The target is the Ecp2 effector protein domain-containing protein from the fungus Monosporascus, and this is its sequence: MVAFTKSILSLLAIAAFTNAAPTTDADSATVKRQRGVSCFDTDNENERASLSGAVECINYLASLGDTPCSASVGGTAFCNRPGVQITGIADTWQGAVSPCNNVARAAGAILDRCSRPGDNTVKGQNPAWGNGDLLVDIRNLVPIS
The starting binder is a small helical protein of 83 residues: MTEREKLLKVAANSPYREARLKALKLAAKNKDIELAKAIIEIIAKHHPKDVENVLKKLMEDFPDDPEFVKVLKEMFKEIKKKQ

Modelled complex:
């Protein structure tokens, strides 16, 4: 009957793992889409930004408070620091505007979801907090090519 | 300036790959096949290394539009022949 005990424990462990829906895996991907955070983990490694530079940009943008951060559909750089650019991209051809603090909040969520602690890099996108028409993008400086 | 003119200028002149992709997605959202083709050709001319990824991402976003997907597949074949 020892083999039966082992089989029951093994089946329960497998069933628990397969039936458990860890909120940090599949639900996280679905929630990111619903909340707009995208990390681009499969994209070019050279485009990953400095995490410390991103924090500097976020602190700067937060310090601007209600100052308007206006972006075009062609993209507008809101902050450049070594190894990072935080850019706004409008989701309408007329452009979009958000308080810079709400850009900073959206960028903060990108850091929370998309930072890679092994090398302190980050890359991602998130709409400005409270404004789905302004996409916030964090990446390394983008050369004109 | 019209929407078409703005989106073409973004495709041609924006230094941000994500903005050029957004211009293409807006053309696709509008079902403007001719504009989408023009934008893809501009991207292929100025950013040839981006084209395959741009077309793949666009097909992922609009899988339920079979005529648009057919156009994208034809353009993908033509661009690969030139490479």
């Amino acid at each position: 009957m020892v083999a039966f005990t082992k089989s029951i424990l093994s089946l329960l462990a497998i069933a628990a793992f397969t039936n458990a829906a860890p909120t940090t895996d599949a639900d996280s991907a679905t929630v990111k889409r619903q909340r707009g955070v995208s990390c681009f983990d499969t994209d070019n490694e050279n485009e990953r930004a400095s995490l410390s530079g991103a924090v500097e940009c976020i602190n700067y943008l937060a310090s601007l408070g209600d100052t308007p951060c206006s972006a075009s559909v062609g993209g507008t750089a809101f902050c450049n620091r070594p190894g990072v650019q935080i850019t706004g991209i409008a989701d309408t051809w007329q452009g979009a505007v958000s308080p810079c603090n709400n850009v900073a909040r959206a960028a903060g969520a990108i850091l929370d979801r998309c930072s890679r602690p092994g090398d302190n890099t980050v890359k991602g996108q998130n709409p400005a907090w409270g404004n789905g028409d302004l996409l916030v993008d964090i990446r390394n400086l983008v050369p004109i090519s | 300036m019209t929407e078409r003119e703005k989106l073409l200028k973004v495709a041609a002149n924006s230094p941000y790959r994500e903005a050029r992709l957004k211009a293409l997605k807006l053309a696709a959202k509008n079902k403007d096949i001719e504009l989408a083709k023009a934008i893809i050709e501009i991207i292929a001319k100025h950013h040839p290394k981006d084209v395959e990824n741009v077309l793949k991402k666009l097909m992922e976003d609009f899988p339920d539009d079979p005529e648009f997907v057919k156009v994208l597949k034809e353009m993908f074949k033509e661009i690969k022949k030139k490479q």

Where do the two meet? On the target, the site combines a loop at Val73, Gly74 and Gly75, the exposed ring of Trp93, and scattered charges: Glu47, Asp43 and Asp91 are negative, Arg139 positive. On the binder, helix 1 supplies Glu3, Lys6 and Val10 near Trp93 and Val73. The loop after it places Ser14 and Tyr16 by the glycines. Helix 2 brings Arg17 to Glu47, Glu18 to Arg139 and Lys22 to Asp91, while Lys57 on helix 4 pairs with Asp43. The structures are computed, not measured, and so is every verdict on binding, which rests on how a prediction model judged the interface.

Start on helix 1, where the binder's Lys6 lies against the target's Val73 and Trp93. What does Lys6 to Arg do? It is a poorer predicted binder than the starting design, which stays the running best. The model does not settle on a trustworthy placement for Arg6, so there are no new contacts to read. Perhaps a bulkier side chain that is still charged suits this largely nonpolar spot badly.

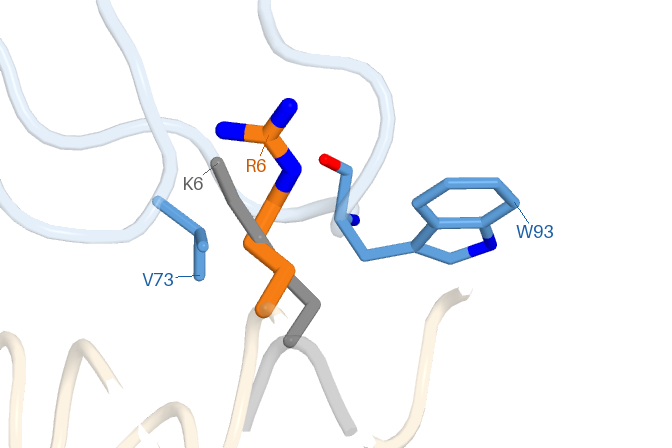
Lys6 to Arg beside the target's Val73 and Trp93, with the old side chain in gray, the new one in orange and the target's residues in blue. In every panel, a dashed line is a polar contact in that particular model; the text goes by what most predictions agree on, which may be fewer bonds.

Now helix 4, where the binder's Lys57 forms a salt bridge with the target's Asp43. What if we try Lys57 to Arg? This is a far better predicted binder, and it becomes the running best. Arg57 gives up the salt bridge and rests on the target's Phe40 instead, while the binder's Leu26 gains contact with Asp91. A likely reason is that arginine's flat charged group goes well with an aromatic ring.

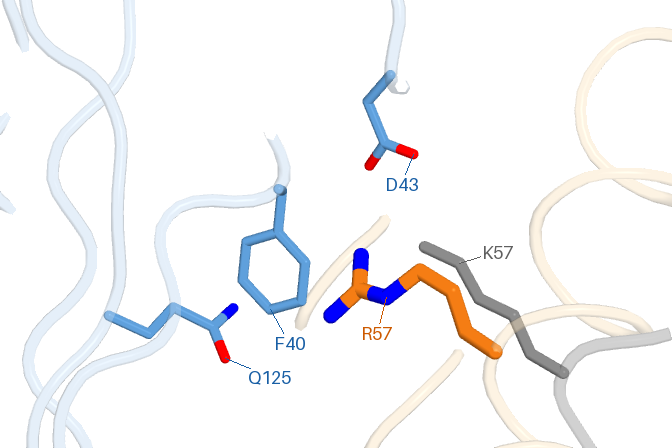
Lys57 to Arg, shown with the target's Phe40, Asp43 and Gln125.

Leu7 sits on helix 1, only grazing the target's Val73 and Trp93. Can Leu7 to Ile, a swap between nonpolar side chains of equal size, matter? The mutant is a far poorer predicted binder, so the running best stands. The binder shifts in its predicted pose: Ile7, Arg4 and Leu8 now contact Trp93 and Ala11 meets Val73, but Glu3 and Lys6 lose their places there. The contact list alone does not explain so large a drop.

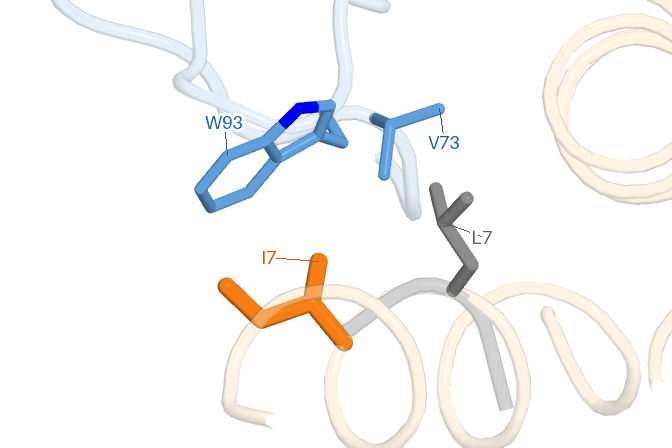
Leu7 to Ile near the target's Val73 and Trp93, with the old binder laid onto the new pose.

What about the edge of the interface, where His47, in a loop, lightly touches the target's Ile144, and Lys49, on helix 4, lightly touches Ser145? Take His47 to Trp and Lys49 to Arg together. The pair makes a far poorer predicted binder and is dropped. Both light touches disappear, though elsewhere Tyr16 gains a hydrogen bond to Gln85 and Glu18 a contact with Gln125. These changes do not account for the size of the loss, and nothing separates the two mutations.

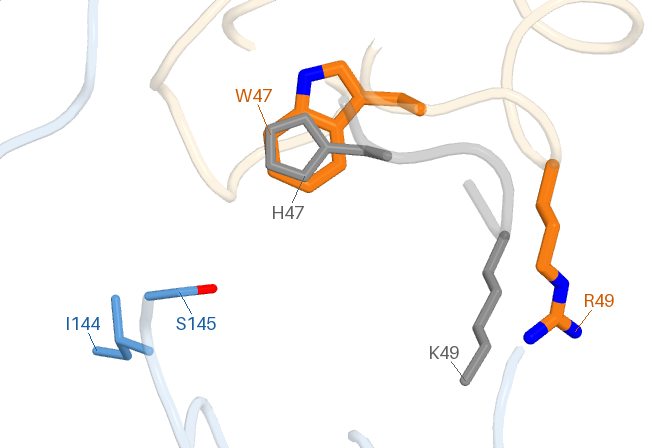
His47 to Trp and Lys49 to Arg, with the target's Ile144 and Ser145.

Ala19, on helix 2, lies against the target's Gly74. Suppose we combine Ala19 to Leu with Arg57 to Gln, which removes the charge now resting on Phe40: what follows? Again a far poorer predicted binder, and the running best is unchanged. Neither new side chain is placed with confidence. Leucine may be too large beside the glycine loop, and glutamine lacks arginine's charge, but this trial cannot divide the blame.

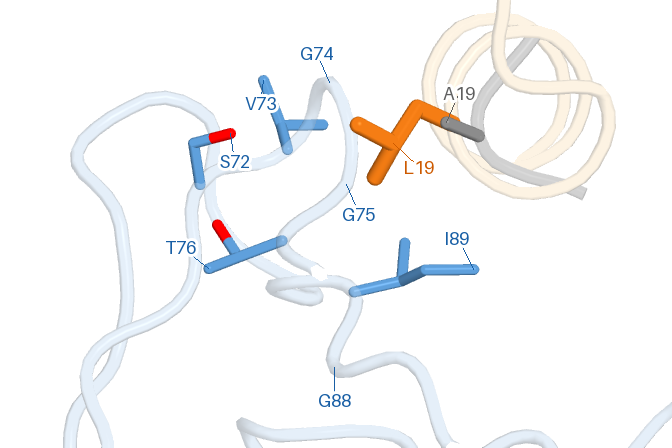
Ala19 to Leu, laid onto the earlier design's pose, among the target's residues from Ser72 to Thr76, with Gly88 and Ile89.

Back to position 6, still lysine in the running best. What if the charge goes altogether, with Lys6 to Val? Here is a better predicted binder, and it is carried forward. In a shifted pose, Val6 keeps the contact with the target's Trp93 but not the one with Val73. The gain plausibly comes from matching a nonpolar side chain to a nonpolar ring.

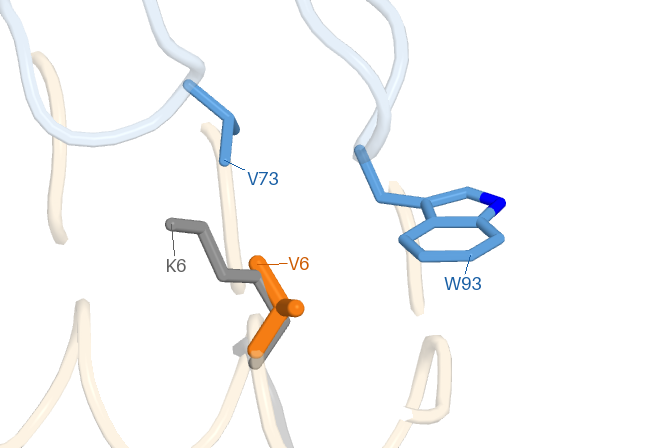
Lys6 to Val next to the target's Val73 and Trp93.

Does position 19 accept a polar side chain? Ala19 to Gln, tried alone, asks exactly that. It is a far poorer predicted binder and goes no further. The model finds no dependable position for Gln19, whereas Ala19 sat against Gly74. As with leucine, the added size is a reasonable suspect.

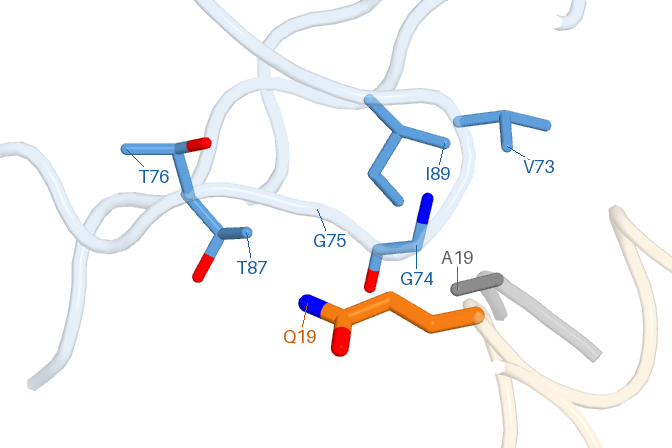
Ala19 to Gln, with the target's Val73, Gly74, Gly75, Thr76, Thr87 and Ile89.

Glu18, on helix 2, has a salt bridge with the target's Arg139 and a hydrogen bond to Gln125, though the negative Asp137 is also close. What does reversing its charge do, with Glu18 to Arg? That gives a poorer predicted binder, and glutamate stays. In a shifted pose, Arg18 turns to Phe40 and pairs with Asp43. Meanwhile Tyr16 loses Leu141, and Asn53 loses its hydrogen bond to Asp43. Exchanging a partner for Arg139 for a like charge probably costs more than the new pairing returns.

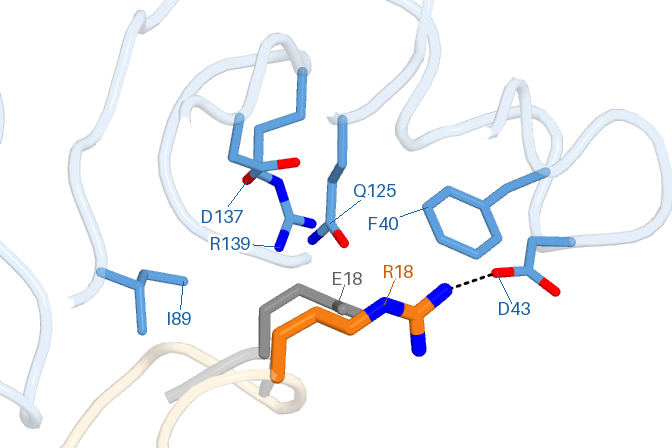
Glu18 to Arg, with the target's Phe40, Asp43, Ile89, Gln125, Asp137 and Arg139.

At the start of helix 1, Glu3 leans on the target's Trp93. Is its charge needed there, or will Glu3 to Ala serve? As a predicted binder it is about equal, so the running best keeps Glu3. The pose shifts, Ala3 still meets Trp93, and Leu7 joins it there. The charge seems to add little, as one might expect beside an aromatic ring.

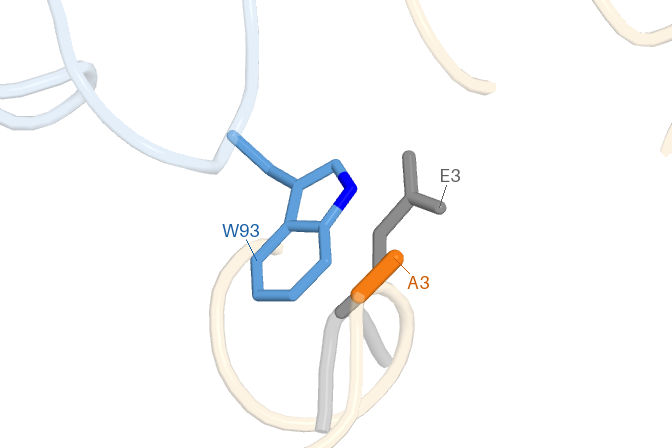
Glu3 to Ala at the target's Trp93.

What if position 3 becomes larger and nonpolar while position 19 shrinks, with Glu3 to Met and Ala19 to Gly together? The double mutant is a better predicted binder, and both mutations are carried forward. Met3 keeps the contact with Trp93, Gly19 only brushes Val73, Gly74 and Ile89, and the shifted pose brings Glu18 onto Ile89. A nonpolar side chain by Trp93 and more room by the loop may both help, but their shares are unknown.

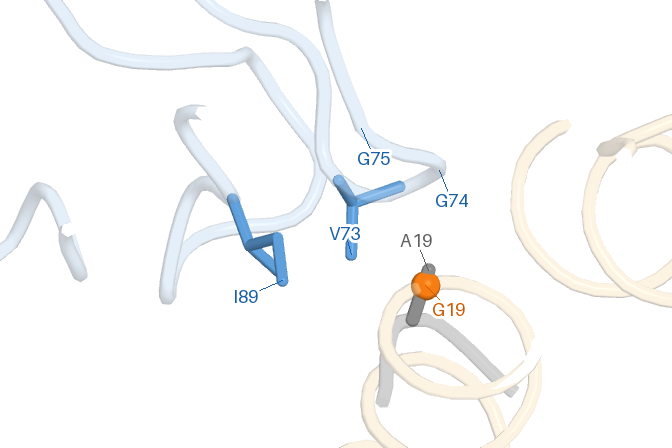
Ala19 to Gly, with the target's Val73, Gly74, Gly75 and Ile89.

Two more helix 2 positions: Arg20 has no steady contact with the target, while Leu26 lies on Asp91 and Thr92. What do Arg20 to Met and Leu26 to Tyr do together? They give a far poorer predicted binder, and neither is kept. With no reliable placement for either side chain, the cause stays open. One possibility is that the larger, more polar tyrosine does not fit where leucine did.

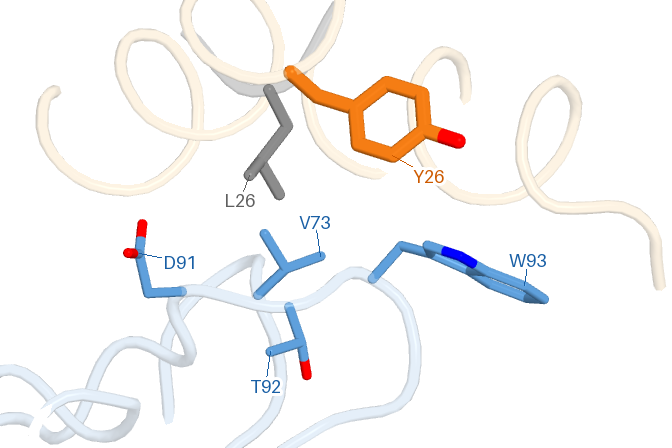
Leu26 to Tyr, laid onto the earlier design's pose, near the target's Val73, Asp91, Thr92 and Trp93.

Lys22, also on helix 2, forms a salt bridge with the target's Asp91 and lies along Val73 and Ile89. Could a shorter, uncharged side chain replace it, as in Lys22 to Asn? Judged against the running best, this is a far poorer predicted binder, and lysine remains. Asn22 hydrogen-bonds to the backbone of Val73 and Ala90 and still touches Ile89, but Glu18 leaves Ile89. The lost salt bridge is the natural explanation, with the new hydrogen bonds apparently not making up for it.

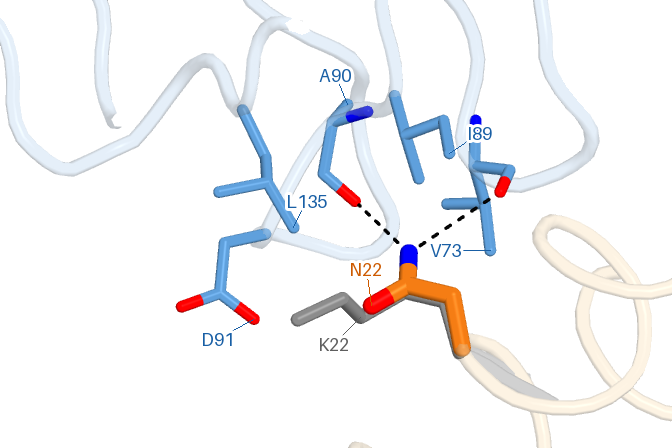
Lys22 to Asn, with the target's Val73, Ile89, Ala90, Asp91 and Leu135.

Arg17 pairs with the target's Glu47 while sitting near the like-charged Arg139. Does it matter which positive residue does this job? Try Arg17 to Lys. The two are about equal as predicted binders, and arginine stays in the running best. Lys17 keeps both the salt bridge and the awkward neighbor, which fits a position where the charge counts most.

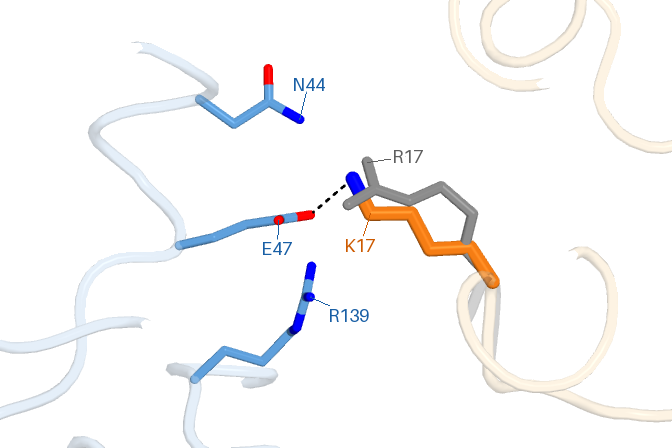
Arg17 to Lys, with the target's Asn44, Glu47 and Arg139.

Does asparagine at 22 fare any differently in company? Combine Arg17 to Lys with Lys22 to Asn. The result is a poorer predicted binder, and it is set aside. Lys17 holds Glu47 as before, and Asn22 again swaps the Asp91 salt bridge for backbone hydrogen bonds. Tyr16 gains Ile89 and a hydrogen bond to Asp137, while Ser14 loses its packing on Gly74 and Glu18 leaves Ile89. Since Arg17 to Lys alone changed little, the loss of lysine at 22 is the likelier cause.

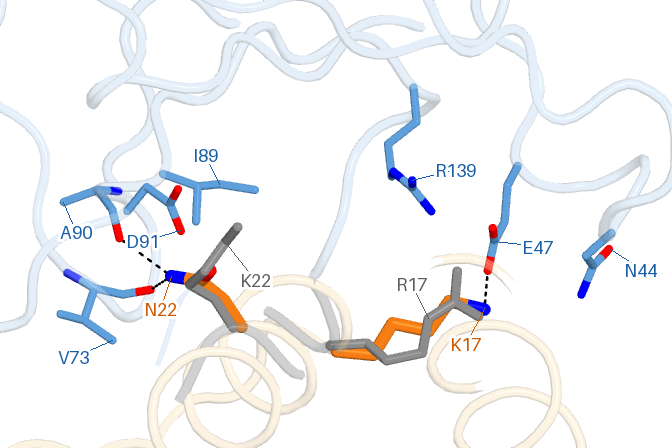
Lys22 to Asn and Arg17 to Lys, with the target's Asn44, Glu47, Val73, Ile89, Ala90, Asp91 and Arg139.

And what if the partner mutation lies away from the interface? Lys22 to Asn now comes with Lys37 to Arg, on helix 3. Once more it is a poorer predicted binder, and the running best holds. Position 37 has no steady contact with the target before or after, while position 22 repeats its exchange and Glu18 again loses Ile89. The missing charge opposite Asp91 remains the simplest reading.

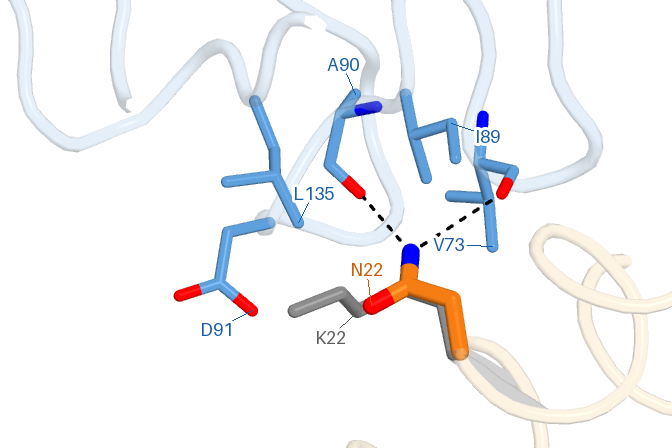
Lys22 to Asn, from the pairing with Lys37 to Arg, near the target's Val73, Ile89, Ala90, Asp91 and Leu135.

Arg17 to Lys returns, this time with Arg20 to Phe. Does a large aromatic side chain at 20 find something to hold? The pair is a far poorer predicted binder and is rejected. Neither side chain has a dependable position. Because Arg17 to Lys alone was nearly neutral, suspicion falls on Phe20, or on the combination, perhaps because it replaces a charged side chain with a greasy one.

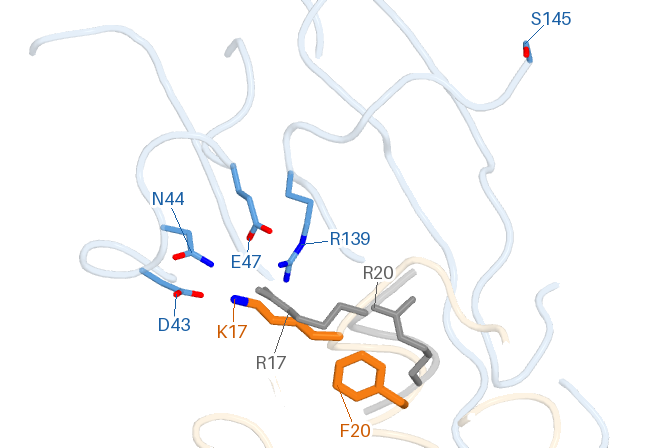
Arg17 to Lys and Arg20 to Phe, with the target's Asp43, Asn44, Glu47, Arg139 and Ser145.

Finally, can a change on helix 4 rescue asparagine at 22? Lys22 to Asn is joined by Asn53 to His. This too is a poorer predicted binder, and it is not adopted. His53 only grazes Asp43, as Asn53 did. Leu26 gains Trp93, but Glu18 loses Ile89 and the salt bridge to Asp91 is gone again, which probably matters most.

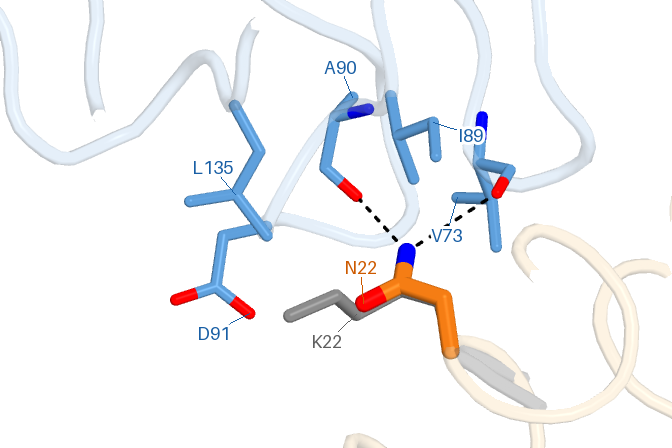
Lys22 to Asn, from the pairing with Asn53 to His, with the target's Val73, Ile89, Ala90, Asp91 and Leu135.

So which design stands at the end? It is the starting binder with Glu3 to Met, Lys6 to Val, Ala19 to Gly and Lys57 to Arg, a far better predicted binder than the one we began with: MTMREVLLKVAANSPYREGRLKALKLAAKNKDIELAKAIIEIIAKHHPKDVENVLKRLMEDFPDDPEFVKVLKEMFKEIKKKQ

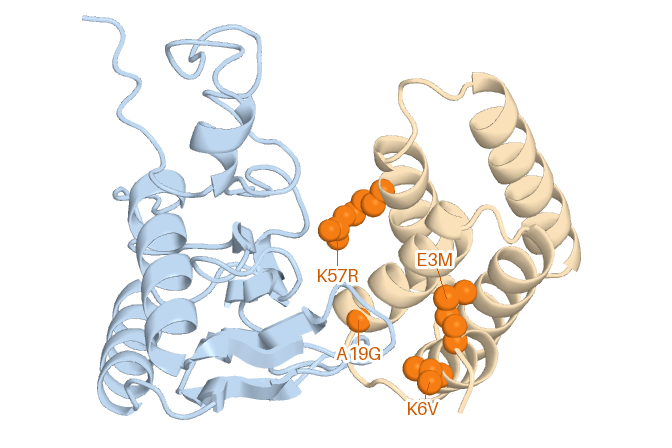
The whole final complex, with the target in pale blue, the binder in pale orange and the side chains that differ from the start as orange spheres.

What, then, does this target want from a binder? Around Trp93, the predictions favor nonpolar side chains: valine beats both lysine and arginine at 6, leucine beats isoleucine at 7, and methionine at 3 belongs to a winning pair, though its own share is unproven. Beside the Gly74 loop, position 19 should stay small. Glutamine fails there alone and leucine fails in company, while glycine is accepted alongside Met3.

The charges need their opposites. Position 22 favors lysine facing Asp91, since asparagine loses in every setting tried. Position 18 favors glutamate facing Arg139, and position 17 needs a positive charge for Glu47, with arginine and lysine nearly equal. At 57, arginine against Phe40 beats lysine, and glutamine appears only in a losing pair. Leucine at 26 and arginine at 20 are best left alone, though their replacements were tested only in pairs. Val10, Ser14 and Tyr16 also touch the target in the final design, but no trial changes them, so their importance remains an open question.